Substitutions in a nanobody directed at ribosomal protein uS17

The starting nanobody lies across the strands of its target, the small ribosomal subunit protein uS17 from the Terrabacteria group. All structures and outcomes here are computed rather than measured, so each verdict on binding is a prediction from a modelled interface.

Target sequence: MTFENRNNRKTLTGKVVSAQKTQKTIIVEVDRYKKHLLYGKRFKKTKRYAVHDEAQVAKVNDMVMIMETRPLSKTKHFRLYQVLSTASDVEKEAK

Starting nanobody: QVQLQESGGGLVQAGGSLRLSCAASGSDSSINLWGWYRQAPGKQRELVAHSYRSYYRYYADSVKGRFTISRDNAKNTVYLQMNSLKPEDTAVYYCNAVIFDYDGYDTHYWGQGTQVTVSS

Predicted starting complex, target first:
């Protein structure tokens, strides 16, 4: 049997901009690029998500993947899934 | 419609090496995140390594210094070089490819898995 989970929960990827350890909550900023109809240029649109970090492992400036979960509050519908890179992660410098 | 094909698994003695490969077909988009996961019997799938963009690499503590993830963008292929293998590395290894979407959620693709068995 494969491990592939039949749970089709969705993920988003973005940067941690704040971490509130006493509430196990991080704020993750997800950038999107929209094309302006009149000018044809791309405009950056950014959305912030309140994200549950149960293990309290994410730090500000980390790039993270967040996963949909059942609502934990009115505004907290995502949980931390993976940390993709950290500011101090020496593996970023692999040659 | 990306399809992933793993290869390179097999039986090896402890202390030996294997190189896993995973080739993507059906996409001309860059893969933003490549990952290798493994699942031993009775255990949950765990992340082993990922390659994020060109520069960022992650390794689970249990494999640091022994495993190396690399990629060949021209071949749309990711590799996992596994050295100094231990019996606890025995698992089915899965390739994961993720494309980040500007207008929606990330798109995940998974391979079928390749068995790695390390005998003592």
């Amino acid at each position: 049997m494969t491990f592939e989970n039949r749970n089709n929960r969705k993920t988003l990827t973005g940067k941690v901009v704040s971490a509130q350890k006493t509430q196990k909550t991080i704020i993750v900023e997800v950038d999107r690029y929209k094309k302006h109809l009149l000018y044809g240029k791309r405009f950056k649109k950014t959305k912030r998500y309140a994200v549950h970090d149960e293990a309290q492992v994410a730090k500000v400036n980390d790039m993270v993947m967040i996963m949909e979960t059942r609502p934990l509050s009115k505004t907290k519908h995502f949980r931390l899934y993976q940390v993709l890179s950290t500011a101090s992660d020496v593996e970023k410098e692999a040659k | 419609q990306v399809q992933l094909q793993e290869s390179g698994g097999g039986l090896v003695q402890a202390g030996g090496s294997l190189r896993l490969s995973c080739a993507a077909s059906g996409s001309d988009s860059s893969i933003n995140l490549w990952g290798w996961y493994r699942q031993a019997p009775g255990k949950q799938r765990e992340l082993v390594a990922h390659s994020y963009r060109s520069y960022y690499r992650y390794y689970a503590d249990s494999v640091k210094g022994r495993f190396t993830i690399s990629r060949d963008n021209a071949k749309n292929t990711v590799y996992l070089q596994m050295n100094s293998l231990k019996p606890e590395d025995t698992a089915v290894y899965y390739c994961n490819a993720v494309i980040f979407d500007y207008d929606g959620y990330d798109t995940h693709y998974w391979g079928q898995g390749t068995q790695v068995t390390v005998s003592s």

Numbering runs sequentially along each chain, with no antibody scheme. In the binder's CDR3 loop, D106 hydrogen-bonds to target T11 and T13, Y105 rests against target K10, L12 and F78, and D103 forms a salt bridge with target K34. Binder L33 in CDR1 and H50 and Y52 in CDR2 gather around target L84, while the framework meets target F3 and Q82. Each round makes substitutions in the parent, the best design so far, and is compared with it.

Round 1. What does S54D+D106G+T107D do to the starting design?

Prediction: The modelled interface deteriorates sharply, and no reliable pose emerges. Binder S54 and T107 have no stable contacts to lose, but D106 bonds to target T11 and T13 and lies against L12. Glycine removes that side chain and loosens the backbone, a plausible cause, though the new aspartates may contribute.

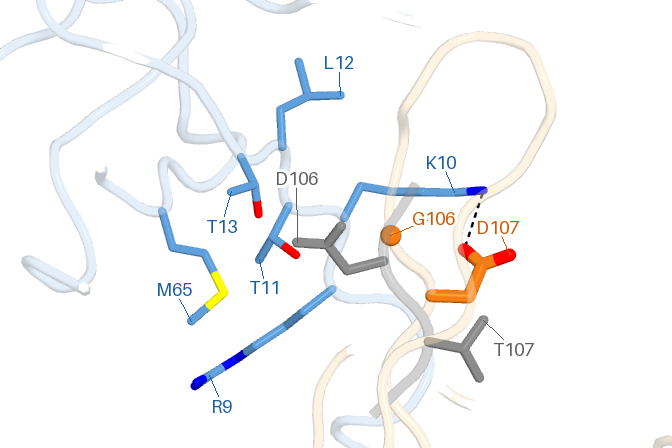
D106G and T107D near target T11, L12 and T13, with old side chains gray, new ones orange and target residues blue. In every panel, a dashed line is a polar contact in that particular model; some don't hold up in repeat predictions, and the text doesn't count them.

Round 2. How does Y52D+Y55S+Y102F+G104R compare?

Prediction: It is inferior by the score. The binder's Y52 ring covers target M63, L84 and S85, whereas aspartate holds no steady contact, probably suiting this largely nonpolar patch poorly. Binder S55 loses a faint contact, and F102 leaves target Y33. In the shifted pose, binder R104 gains a backbone hydrogen bond to target R32, but the salt bridge to target K34 disappears.

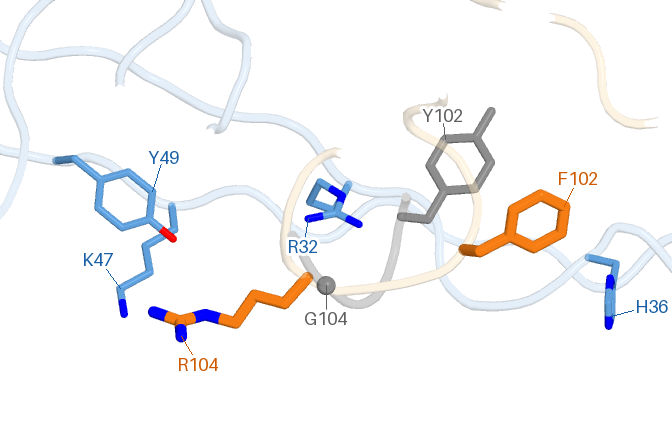
Y102F and G104R near target R32, H36, K47 and Y49, with the old binder laid onto the new pose.

Round 3. What follows from H50F+R57H+D106V?

Prediction: The calculation strongly disfavors it and finds no dependable pose. In the parent, binder H50 hydrogen-bonds to the target's L84 backbone, D106 bonds to target T11 and T13, and R57 touches target E91. Phenylalanine and valine side chains cannot hydrogen-bond, which may explain the result.

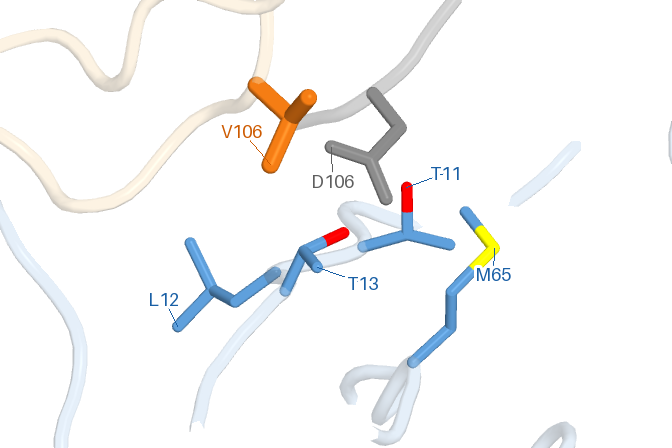
D106V beside target T11, L12, T13 and M65.

Round 4. Where does F100A+Y102L+D106N+H108F lead?

Prediction: The modelled interface improves, and this becomes the parent. Binder L102 keeps the tyrosine's contact with target Y33, adds a backbone hydrogen bond to it and reaches R42. Binder N106 preserves the aspartate's bonds, while F108 gives up a hydrogen bond to target T11 but lies against F3, T11 and M65. Binder A100 loses target T13.

As the pose shifts, the binder's D103 salt bridge moves from target K34 to R32, and hydrogen bonds to target Q82 and E68 go. Backbone pairing at target Y33 may help, but no substitution is isolated.

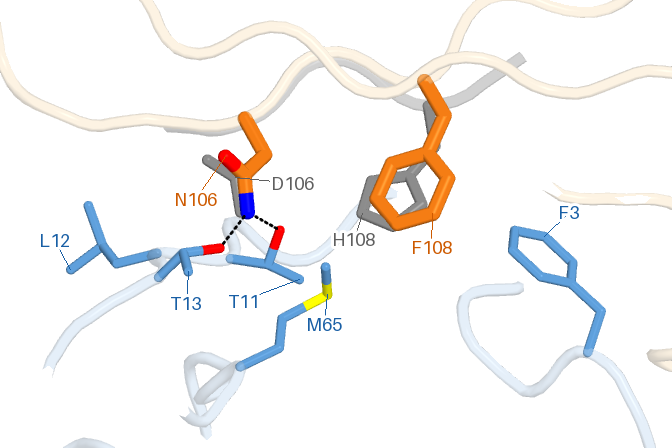
D106N and H108F among target F3, T11, L12, T13 and M65.

Round 5. What happens with L102M+Y105H+F108R?

Prediction: This variant is superior by the score and takes over as parent. Binder M102 keeps the leucine's contacts and also reaches target K34. Binder H105 sits against target K10 and L12 as tyrosine did, while R108 retains F3 but loses T11 and M65. These contacts do not clearly explain the gain.

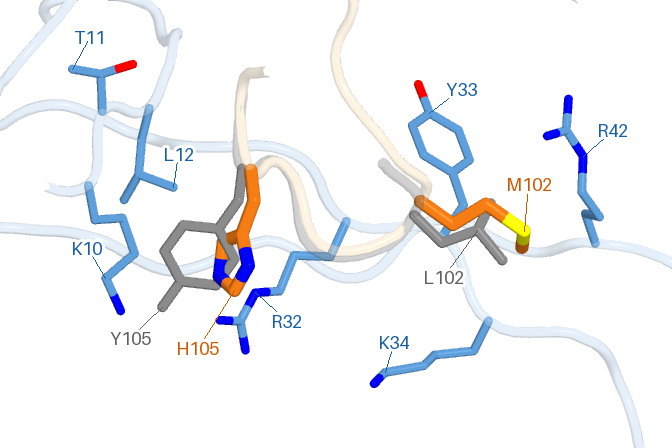
L102M and Y105H near target K10, L12, Y33, K34 and R42.

Round 6. How does the new parent respond to D103P+H105R+R108D?

Prediction: The result is far inferior by the score, with no settled pose. Binder D103 only grazes target R32 and K34 in this parent, but proline could distort the loop. Arginine at binder 105 puts positive charge near target K10, and aspartate at 108 seems a poor partner for target F3. Any of these could matter.

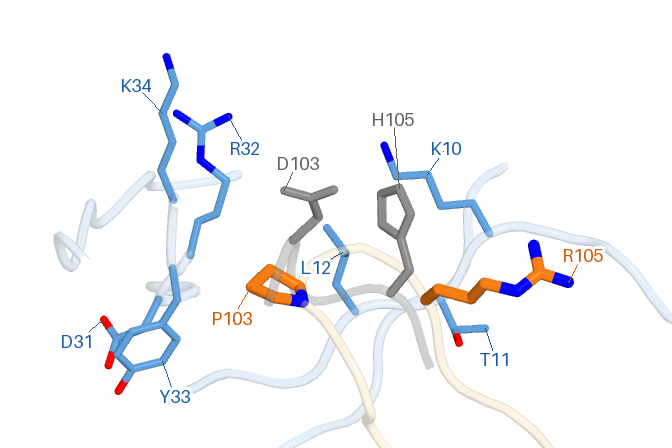
D103P and H105R near target K10, L12, R32 and K34.

Round 7. What about V98I+M102E+D103S+N106Q?

Prediction: The modelled interface deteriorates greatly, leaving the pose uncertain. Glutamine keeps the amide of binder N106 but lengthens its reach, perhaps misaligning the bonds to target T11 and T13. The variant also enlarges binder V98 beside target M65, puts charge at the contact with target Y33 and removes an acid near target R32, so the cause is unresolved.

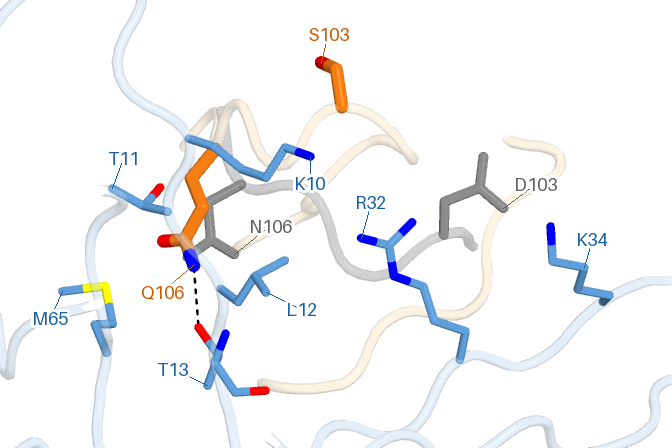
N106Q and D103S near target T11, T13, R32 and K34.

Round 8. How does S54T+Y55W+N106T+R108K fare?

Prediction: It is heavily disfavored by the calculation and yields no trustworthy pose. Binder S54 and Y55 make little or no contact here, while N106 bonds to target T11 and T13 and R108 touches F3. Threonine is polar, but its short, branched side chain may not reproduce asparagine's geometry.

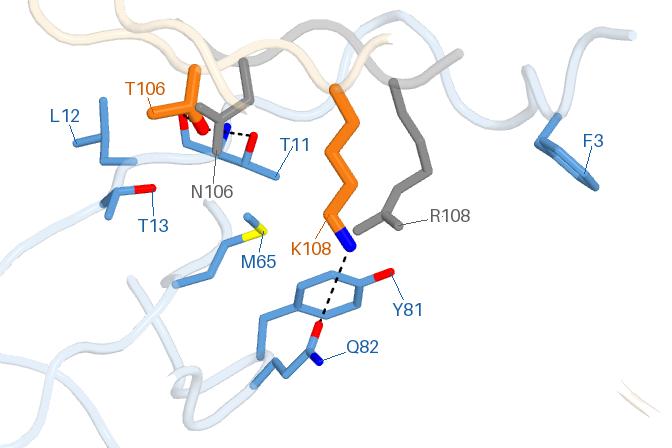
N106T and R108K near target F3, T11, T13 and M65.

Round 9. What comes of M102Y+H105Y+N106T+R108N?

Prediction: By the score it is much inferior. CDR3 slides toward the target's N terminus: binder T106 bonds to target N7 instead of T11 and T13, N108 pairs with target N5, and Y105 trades target L12 for N8 and R9. Binder Y102 has no steady partner, and H50 loses its bond to target L84. The new hydrogen bonds apparently cannot replace the earlier alignment.

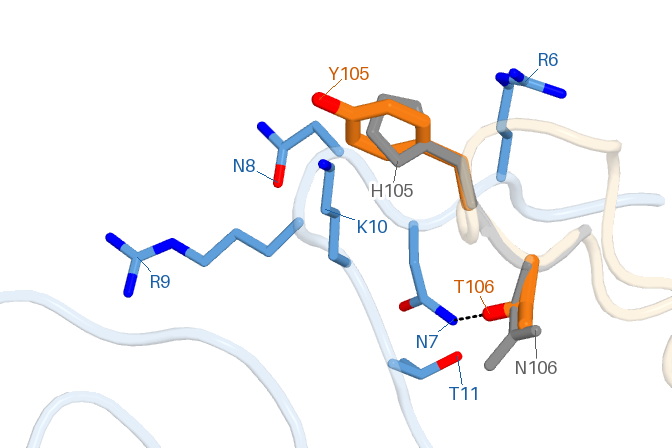
N106T and H105Y beside target R6 through T11, with the old binder laid onto the new pose.

Round 10. And M102Y+H105Y+R108H?

Prediction: The calculation disfavors it. Binder Y102 keeps the backbone bond to target Y33, loses K34 and hydrogen-bonds to R42. Binder Y105 stays against target K10 and L12, while H108 exchanges F3 for T11 and M65. The contacts leave the decline unexplained. It is milder than in round 9, consistent with a benefit from keeping binder N106, although position 108 also differs.

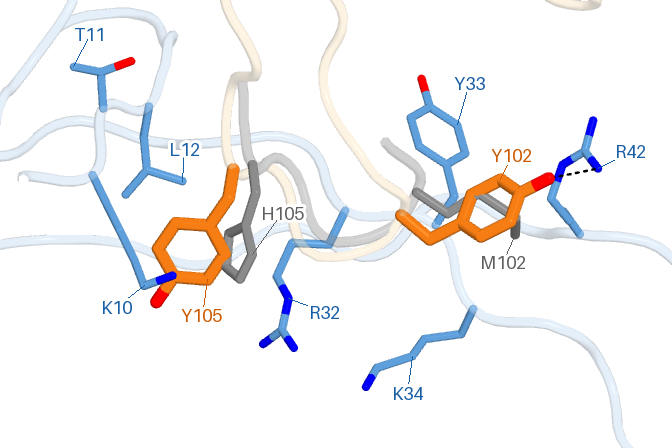
M102Y and H105Y near target K10, L12, Y33 and R42.

Round 11. What is the effect of Y59D+M102L+H105Y?

Prediction: The calculation favors it, making it the parent. Binder L102 retains the backbone bond to target Y33 and contact with R42, Y105 keeps target K10 and L12, and D59 merely brushes target Q82 where tyrosine had no steady contact.

The clearer changes lie elsewhere in CDR2. Binder Y52 reaches target T13, and S54 touches E91 and pairs with the K92 backbone, while binder Y56 leaves target L84 and S85. A closer hold on the target's C-terminal tail may explain the gain, though no single substitution can be credited.

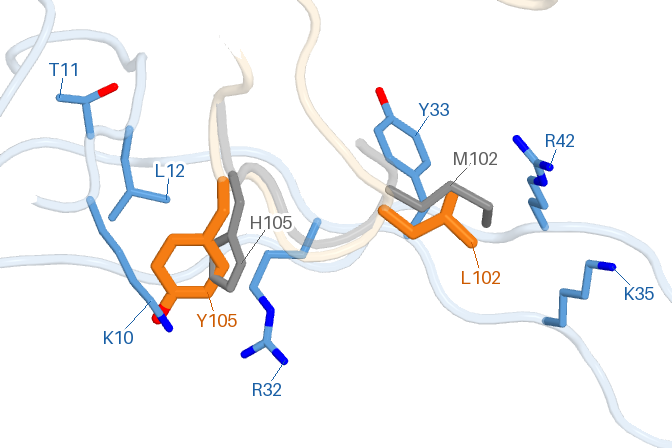
M102L and H105Y near target K10, L12, Y33 and R42.

Round 12. What does V98L+G104V+R108P bring?

Prediction: A steep deterioration of the modelled interface follows, without a credible pose. Binder G104 lies close to target T11, L12, T13, V30 and D31, where a side chain may crowd the fit. Proline at binder 108 also removes the arginine touching target F3, and leucine reshapes the residue facing target M65.

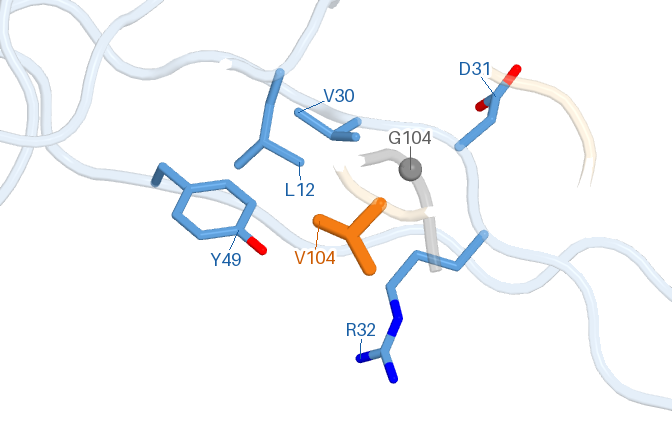
G104V near target L12, V30, D31 and R32, with the variant laid onto the earlier design's pose.

Round 13. How does L33V+Y55F+D103E+R108P turn out?

Prediction: It is far inferior by the score. Binder V33 still touches target L84. Binder F55 keeps the tyrosine's contacts along the tail but, lacking a hydroxyl, loses the hydrogen bond to target E91. Binder E103 has a backbone hydrogen bond to target R32 in place of a salt bridge. Binder P108 loses target F3, and L47 loses its packing against target M1. These losses may add up.

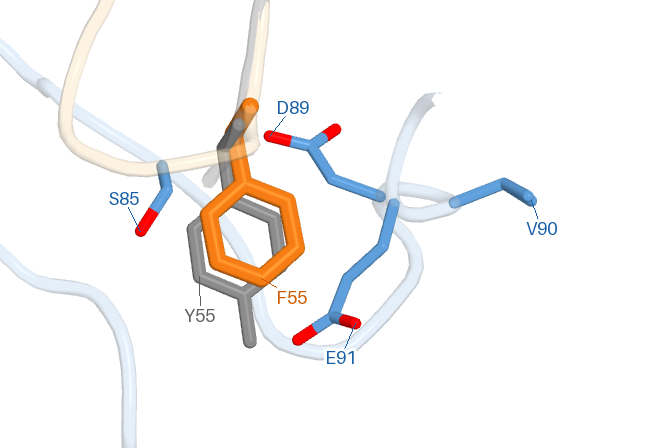
Y55F beside target S85, D89, V90 and E91.

Round 14. What results from R57Q+L102Q+G104V?

Prediction: The calculation strongly disfavors the set, and no pose is secure. Neutral glutamine cannot keep the salt bridge between binder R57 and target D89. Binder 102 becomes polar beside target R42, and valine again replaces the closely placed G104. The shared valine is suspect but never tested alone.

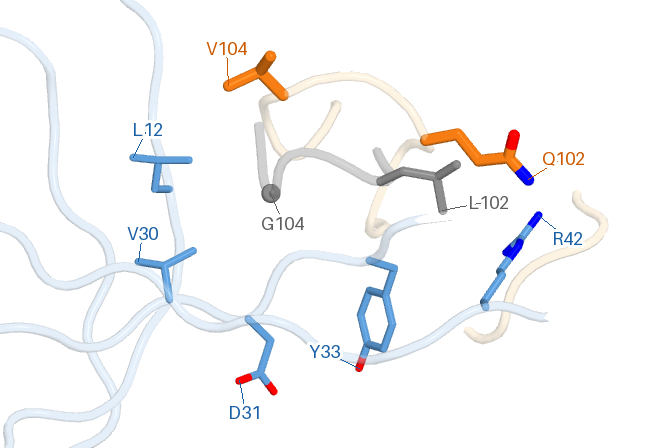
G104V and L102Q near target L12, V30, Y33 and R42, with the variant laid onto the earlier design's pose.

Round 15. How does L102T+Y105R+N106D perform?

Prediction: The modelled interface deteriorates severely, with no convincing pose. Aspartate at binder 106 bonded to target T11 and T13 in the starting design, so the other substitutions seem likelier causes. Arginine replaces the ring against target K10 and L12, as in round 6, and threonine shortens the side chain touching target R42.

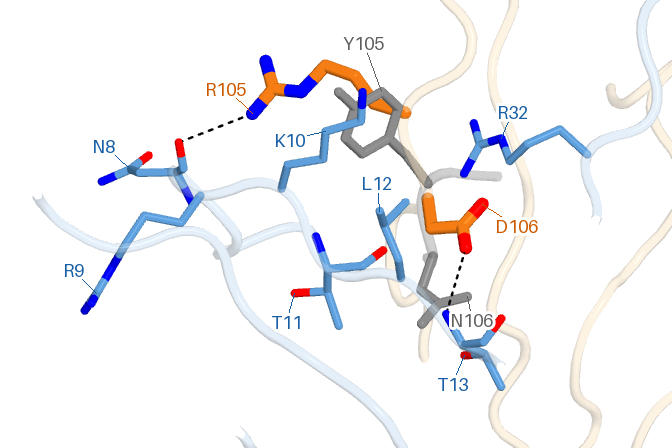
N106D and Y105R near target K10, T11, L12 and T13.

Round 16. What happens under Y52E+S54L+Y55D+V98Y?

Prediction: It is greatly inferior by the score and cannot be placed reliably. Acids replace the binder's Y52 ring against target T13, M63 and L84 and its Y55 ring beside target D89 and E91. Lost packing and charge repulsion are plausible causes, as is extra bulk at binder 54 and 98.

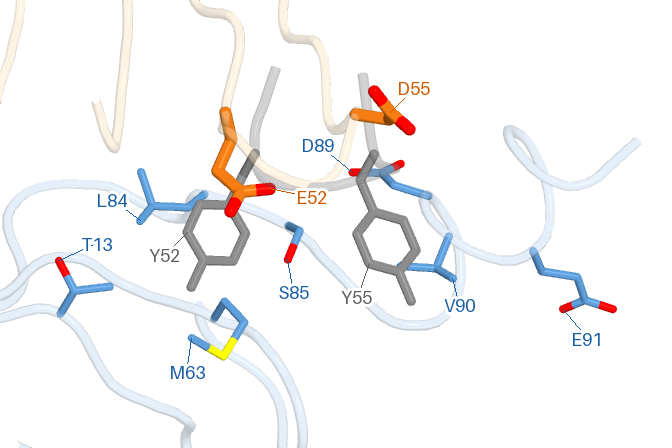
Y52E and Y55D near target M63, L84, D89 and E91.

Round 17. Where does H50V+R57K+Y105N+N106F stand?

Prediction: The calculation disfavors it by a wide margin, leaving the pose unresolved. Binder V50 and F106 cannot supply side-chain hydrogen bonds to target L84, T11 or T13, and N105 lacks the ring that meets target K10 and L12. Binder K57 keeps a positive charge for target D89 and seems the mildest change.

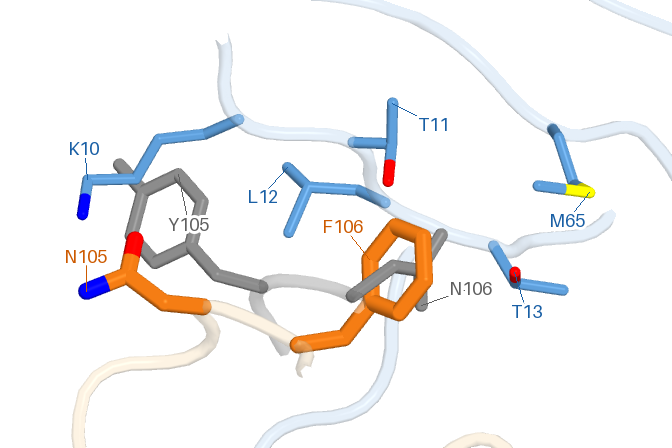
N106F and Y105N near target K10, T11, L12 and T13.

Round 18. What does H50F+Y55F+R108I do?

Prediction: The modelled interface deteriorates badly as the pose shifts. Binder F50 contacts target F3, Q82 and L84 but loses the bond to the L84 backbone. Binder F55 loses the bond to target E91, and I108 only skims F3 and E4. Binder R45 and L47 lose their backbone pairing with target F3 and M1, though Y37 gains a bond to F3. Nonpolar contact apparently does not compensate.

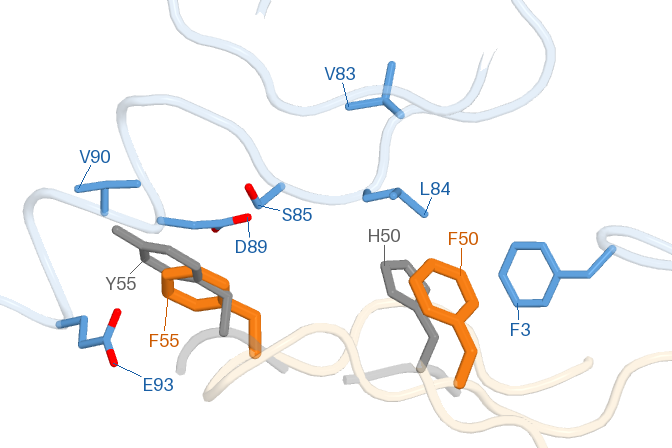
Y55F and H50F near target F3, L84, D89, V90 and E93.

The best design overall comes from round 11 and carries Y59D+F100A+Y102L+D106N+H108R relative to the start. It is far superior to the start by the score, and its interface is predicted with confidence.

Final nanobody: QVQLQESGGGLVQAGGSLRLSCAASGSDSSINLWGWYRQAPGKQRELVAHSYRSYYRYDADSVKGRFTISRDNAKNTVYLQMNSLKPEDTAVYYCNAVIADLDGYNTRYWGQGTQVTVSS

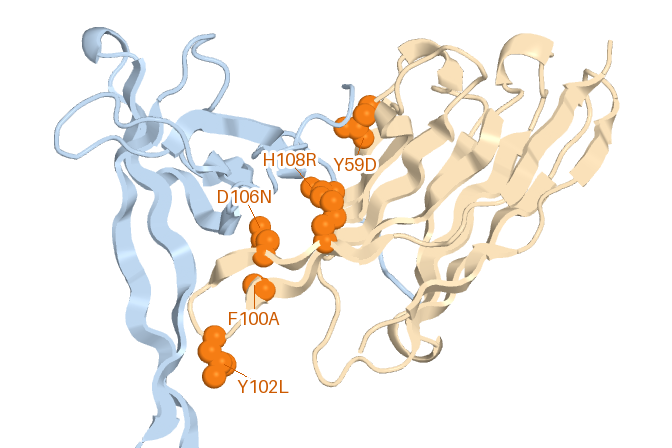
The final complex, with the target pale blue, the binder pale orange and side chains that differ from the start as orange spheres.

The predictions favor a binder that holds target T11 through T13 with a compact hydrogen-bonding side chain at 106, asparagine or the original aspartate. Around it, they favor glycine at binder 104, tyrosine or histidine at 105 against target K10 and L12, leucine or methionine at 102 by target Y33 and R42, and aspartate at 103 facing target R32. Binder V98 meets target M65, while R108 and the framework hold the N terminus around target F3.

At target L84, the favored designs combine binder L33 and Y52 for packing with H50 for a hydrogen bond. The target's acidic tail is met by binder Y55, with its hydroxyl, by R57, with its positive charge, and by the S54 backbone.

The predictions argue against acids replacing binder Y52 or Y55, nonpolar residues at 50 or 106, added bulk at 104, arginine at 105 and proline in CDR3. Since every round combines substitutions, these remain inferred preferences.